# Designing a minibinder for a Vibrio chromosome segregation ATPase

The target is a chromosome segregation ATPase from Vibrio, possibly just one domain of it.

Target sequence: MIISSHTLVEDKSQALLGVDLNSNKIRDDVDEVLSQLAMSEVDKEFITRYIKYSFGILAYDFSKNMAESRTFANSIYEELAKVRHCYKQTGVDGKDLYDSINAINILIFNTYERIVAYFNYESYIDVLNTNDKIVYDC

Starting binder: MKSAEEVVEEALKLPTAEEIAEKIREYLKEKGPDKAIALLLLFSKIEAAYEEGDIEPEIEYILRKTILKEYFSQ

Every structure and binding outcome here is a computational prediction, not a measurement.

## The binder's third and fourth helices

The first variant modeled is A36L/R64L, and it appears to impair binding. In the starting design, A36 on helix 3 rests against the target's I115, while R64 on helix 4 forms a salt bridge with the target's E122 and leans on V127. Leucine adds bulk at 36 and removes the charge at 64. Either could hurt, but the variant has no reliable pose to inspect.

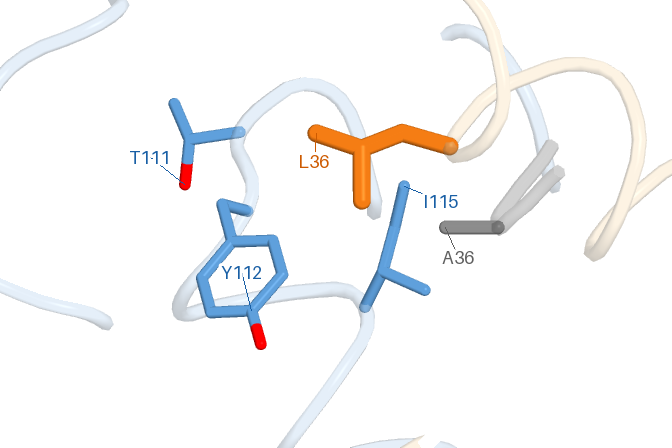
A36L near the target's T111, Y112 and I115, with the old side chain in gray, the new one in orange and target residues in blue. These views use one predicted model apiece and draw its polar contacts as dashes; the description keeps to bonds found in a majority of the models.

The E58D/L68Y variant's predicted grip is looser than the starting design's. On helix 4, E58 only grazes the target's L128, whereas L68 sits against E122 and S123. A tyrosine ring may be too large for that spot, though the model cannot place this binder with confidence, and the shorter acid at 58 could also matter.

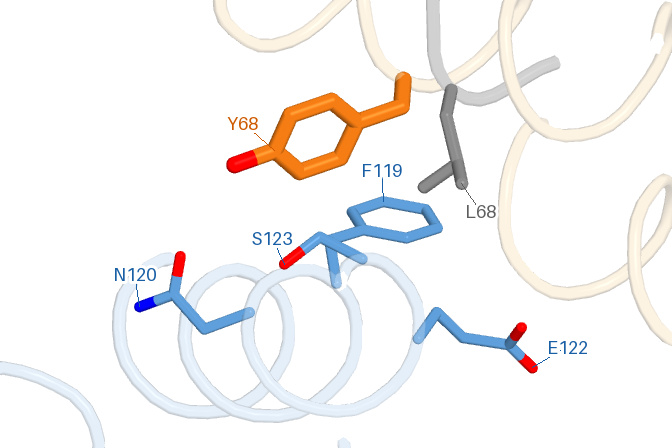
L68Y beside the target's F119, N120, E122 and S123.

With E52M/E60S, the binder's computed hold is essentially unchanged. On helix 3, position 52 trades a salt bridge to the target's K88 for packing against G94 and Y98. On helix 4, the short serine gives up E60's hydrogen bond to the target's N131. New nonpolar contact may offset the lost polar ones. The starting design stays the best so far.

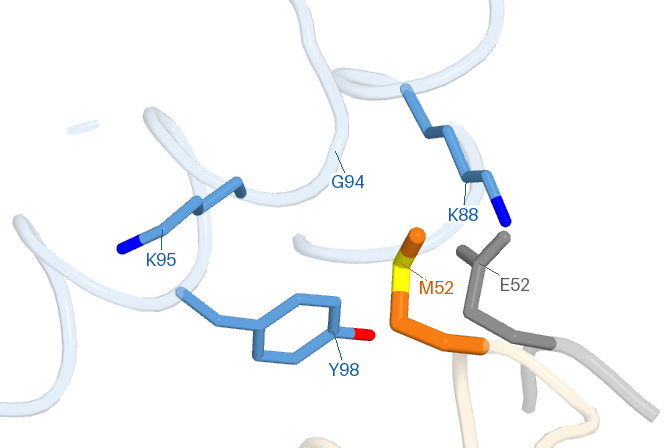
E52M among the target's K88, G94, K95 and Y98.

Next comes E58F/E60K, which appears to weaken binding in the model and yields no dependable pose. It puts a large ring near the target's L128 and reverses the charge of the residue that bonded to N131. The previous variant managed without that bond, so its loss alone seems an unlikely explanation.

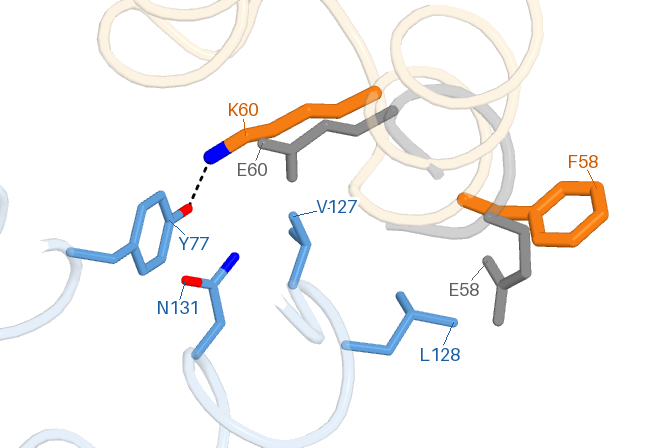
E60K and E58F with the target's Y77, V127, L128 and N131.

The L40P/E51Q variant's expected grip is also looser. L40 lies against the target's N105 and Y118, and E51 pairs with the target's R84 and hydrogen-bonds to Y98. Proline tends to break a helix, and glutamine cannot form a salt bridge, so both helix 3 swaps are plausible causes. No trustworthy pose emerges.

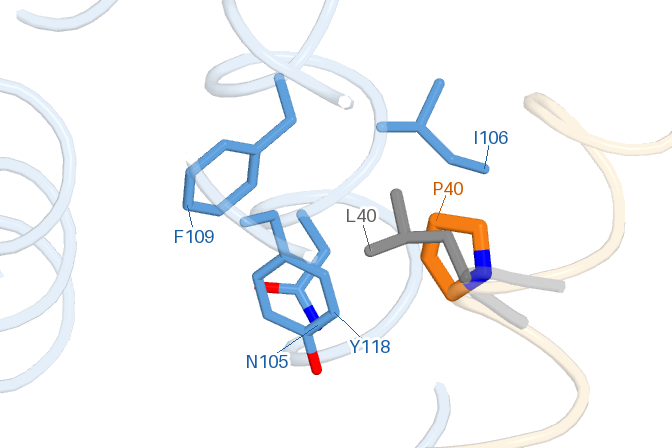
L40P near the target's N105, I106, F109 and Y118, with the variant laid onto the earlier design's pose.

## Around the target's F119 and R84

With L39I, the predicted hold stays about the same. This helix 3 position touches the target's F119 before and after, and the binder's A36 now reaches that ring too. Moving the branch in the side chain seems to make little difference, and the swap is not kept.

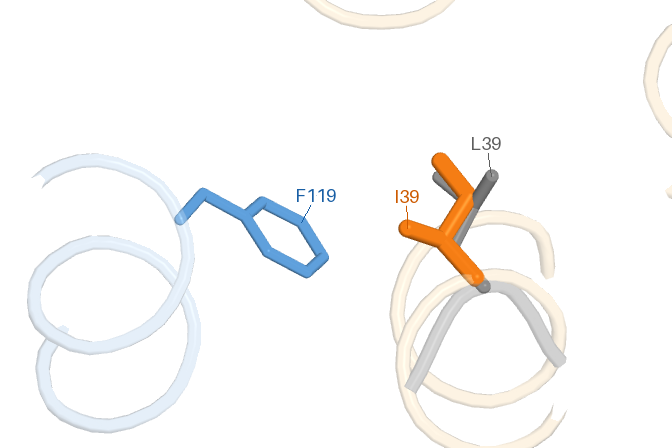
L39I next to the target's F119.

Modeling L39M at the same position suggests enhanced binding. The partner is still the target's F119, so the contacts alone do not explain the gain. Methionine is unbranched and flexible, and may settle against the ring more comfortably than leucine or isoleucine. This becomes the best design so far, and M39 carries forward.

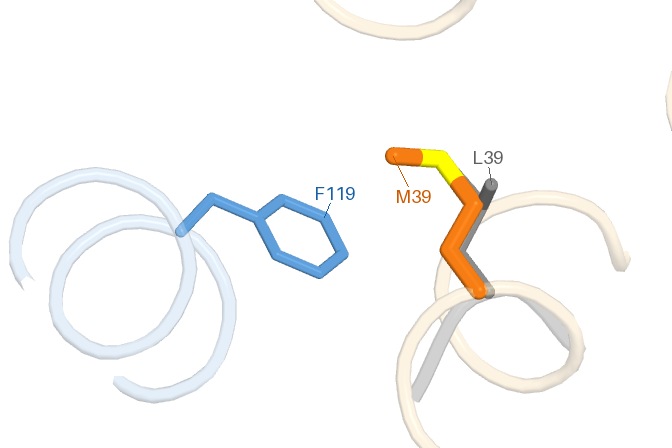
L39M next to the target's F119.

The E51W/E58M variant's computed grip is much looser than that of the M39 design, and its placement is uncertain. Tryptophan replaces the acid that engaged the target's R84 and Y98 with a bulky, uncharged ring. That looks more disruptive than changing the lightly engaged E58, but the swaps are not tested apart.

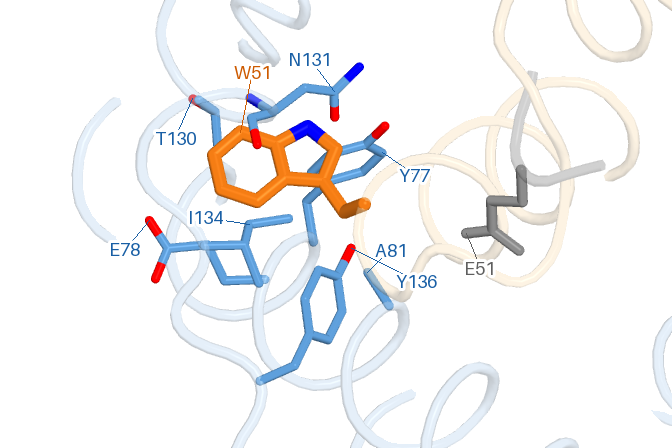
E51W laid onto the earlier design's pose, with the target's Y77, E78, A81, T130, N131, I134 and Y136.

With I37L/Y71F, the modeled hold tightens greatly. On helix 4, Y71 touched the target's F119, while F71 nestles among Y112, I115, V116 and F119. Shedding the hydroxyl plausibly lets the ring enter this greasy patch without burying a polar group. On helix 3, position 37 stays peripheral, brushing the target's I106 as well as I115. Elsewhere, the binder's I67 reaches F119, and its K45 gains a salt bridge to the target's D99. The contacts point toward F71, though neither swap is isolated. Both join the best design so far.

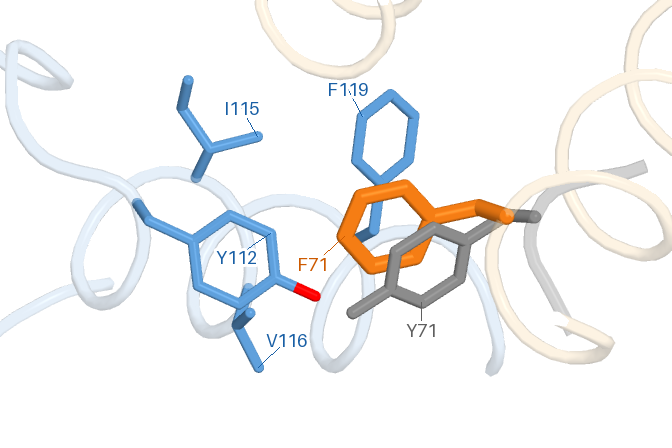
Y71F with the target's Y112, I115, V116 and F119.

The model next takes L37W/P57W, and binding appears sharply impaired. Both positions had only glancing contact. Now W37 presses on the target's N110 and I115, and W57 on helix 4 presses on L128. Meanwhile, the binder's L40 loses the target's N105, E47 packs less against R84, and Y50 leaves N131. Large rings at the rim may lever the binder out of its seat.

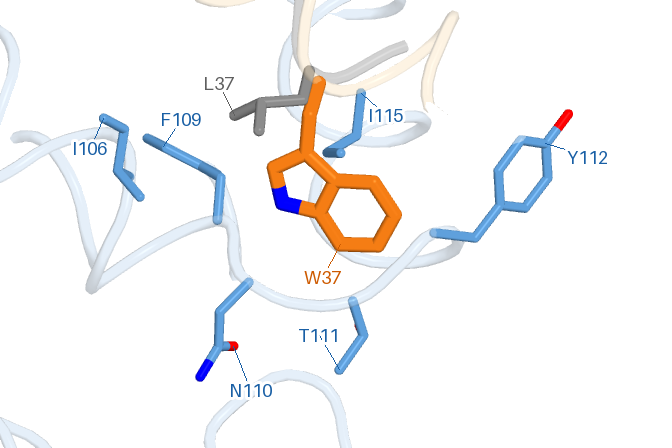
L37W near the target's I106, F109, N110, Y112 and I115.

The F43Y/F71Y variant's predicted grip is far looser, with no convincing pose. F43 on helix 3 was lying against the target's F119 and E122, and F71 occupied the patch around I115 and V116. Each ring gains a hydroxyl, which is costly to bury without a partner. The result fits a preference for phenylalanine at 71, though Y43 may share the blame.

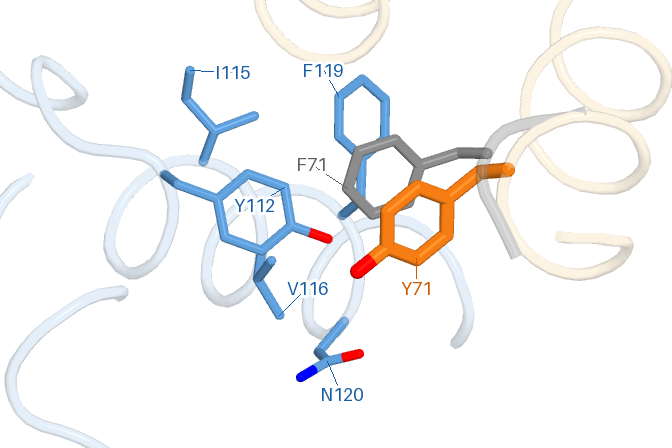
F71Y with the target's Y112, I115, V116, F119 and N120.

## Helix 3 along the target's Y98, N102 and N105

With F43I/K45Y, the computed hold tightens. I43 keeps phenylalanine's contacts with the target's F119 and E122 using a smaller side chain. Y45 abandons the salt bridge to the target's D99 and instead lies against N102 and hydrogen-bonds to it. The binder's L40 also reaches the target's F109. Tyrosine's mix of ring and hydroxyl seems to suit this polar surface, but the gain belongs to the pair. Both swaps carry forward in the new best design so far.

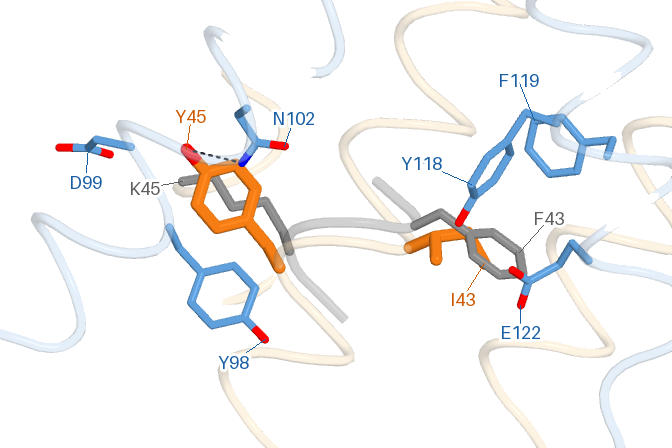
F43I and K45Y with the target's Y98, D99, N102, Y118, F119 and E122.

Modeled on that design, Y45K/E52G appears to impair binding severely. The restored lysine only skims the target's D99 and N102, losing tyrosine's packing and hydrogen bond. Glycine drops the salt bridge to the target's K88, although the binder's E51 picks one up. Unlike the methionine tried earlier at 52, glycine offers no replacement packing, and it may also destabilize the helix.

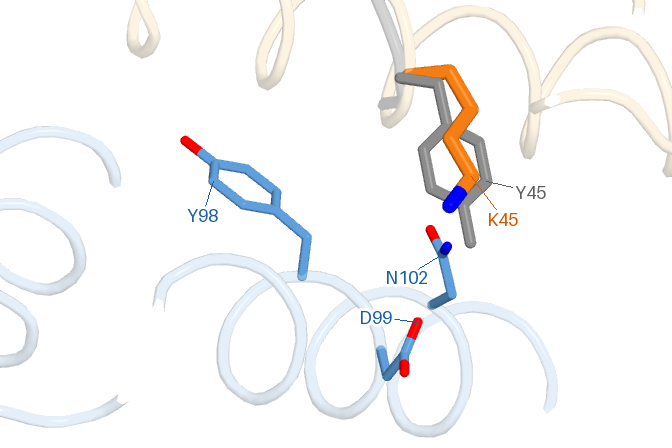
Y45K near the target's Y98, D99 and N102.

The L41N/E51M variant's expected grip is much looser. L41 touched the target's N102 and I106, and the polar asparagine keeps only I106. M51 lies against the target's R84, K88 and Y98, but cannot make glutamate's salt bridge or hydrogen bond. Every variant replacing E51 has fared worse, which suggests its charge matters, although each carried a second swap.

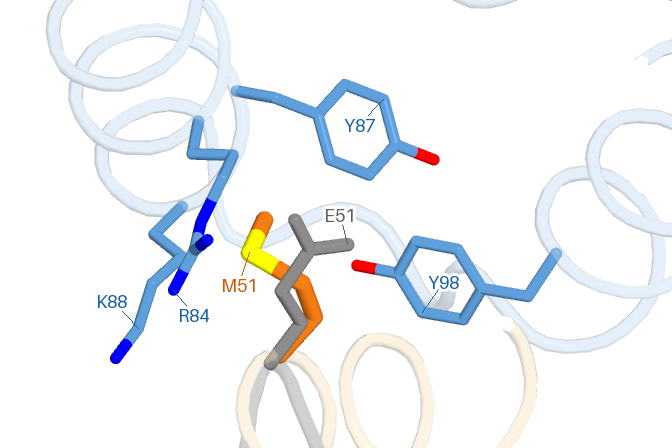
E51M with the target's R84, Y87, K88 and Y98, the old binder laid onto the new pose.

With A36E/L40V, the predicted hold barely changes. E36 touches the target's Y112 and I115 just as alanine did, so this position can accept a longer side chain, and size alone may not explain the earlier A36L/R64L result. V40 keeps the target's N105 and Y118 but trades F109 and I115 for F119. Some variation in nonpolar shape seems tolerable here. Neither swap is kept.

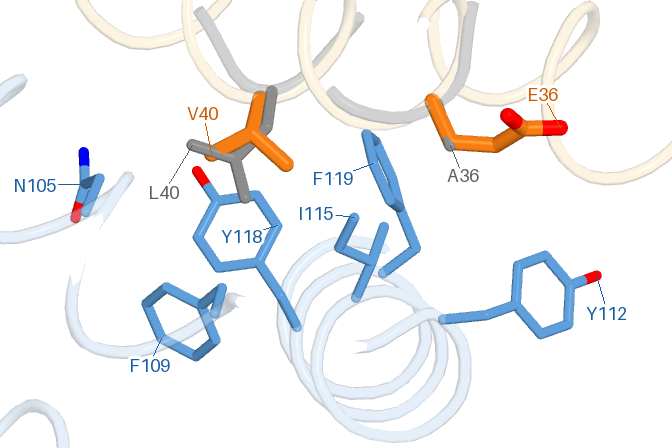
L40V and A36E with the target's N105, F109, Y112, I115, Y118 and F119.

Modeling L40I/Y50P suggests weaker binding. I40 retains leucine's partners, the target's N105, F109, I115 and Y118. P50 loses tyrosine's contact with the target's N131 and only brushes K88, while the binder's I43 slips off F119. Proline within helix 3 is the likelier culprit, since it may distort the backbone beside E47 and E51.

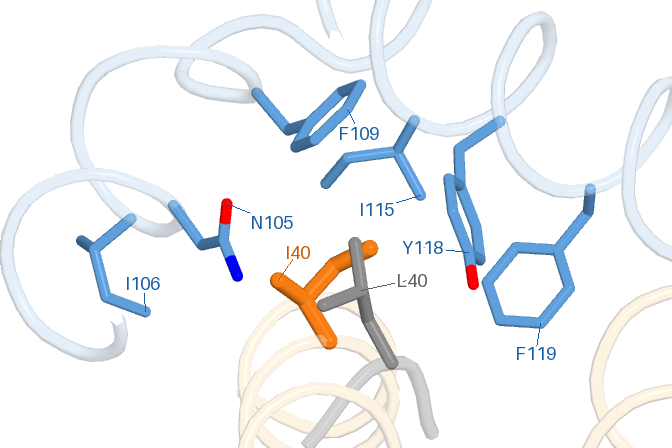
L40I among the target's N105, I106, F109, I115, Y118 and F119.

## What this target wants from a binder

The best design overall carries I37L/L39M/F43I/K45Y/Y71F. It is predicted to bind far better than the starting design, with a confidently modeled interface.

Final binder: MKSAEEVVEEALKLPTAEEIAEKIREYLKEKGPDKALAMLLLISYIEAAYEEGDIEPEIEYILRKTILKEFFSQ

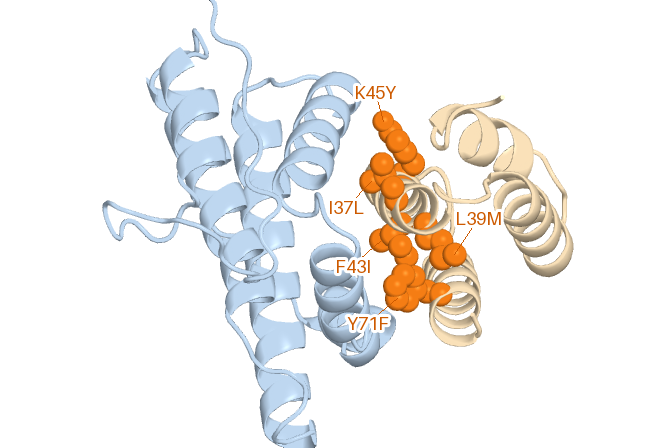
The whole final complex, with the target in pale blue, the binder in pale orange and side chains that differ from the start as orange spheres.

The predictions favor nonpolar side chains around the target's F119, supplied by the binder's M39, I43, I67, F71 and F72. Methionine at 39 is the only gain traced to a single swap. Phenylalanine at 71, which also reaches the target's I115 and V116, belongs to the largest gain. Nearby, aliphatic residues at binder positions 40 and 41 cover the target's N105, I106, F109 and Y118.

On the polar side, the models favor tyrosine at 45 against the target's N102, and keeping the acids at 47 and 51 that engage R84 and Y98. The binder's R64 retains its salt bridge to the target's E122, though its role is never isolated. Binder positions 36, 52 and 60 look more forgiving, depending on the replacement.

The predictions disfavor proline or glycine within helix 3, tryptophans at the rim, hydroxyls on the rings at 43 and 71, and removing the charge at 51. These warnings all come from paired swaps, so they apply most firmly to the combinations modeled.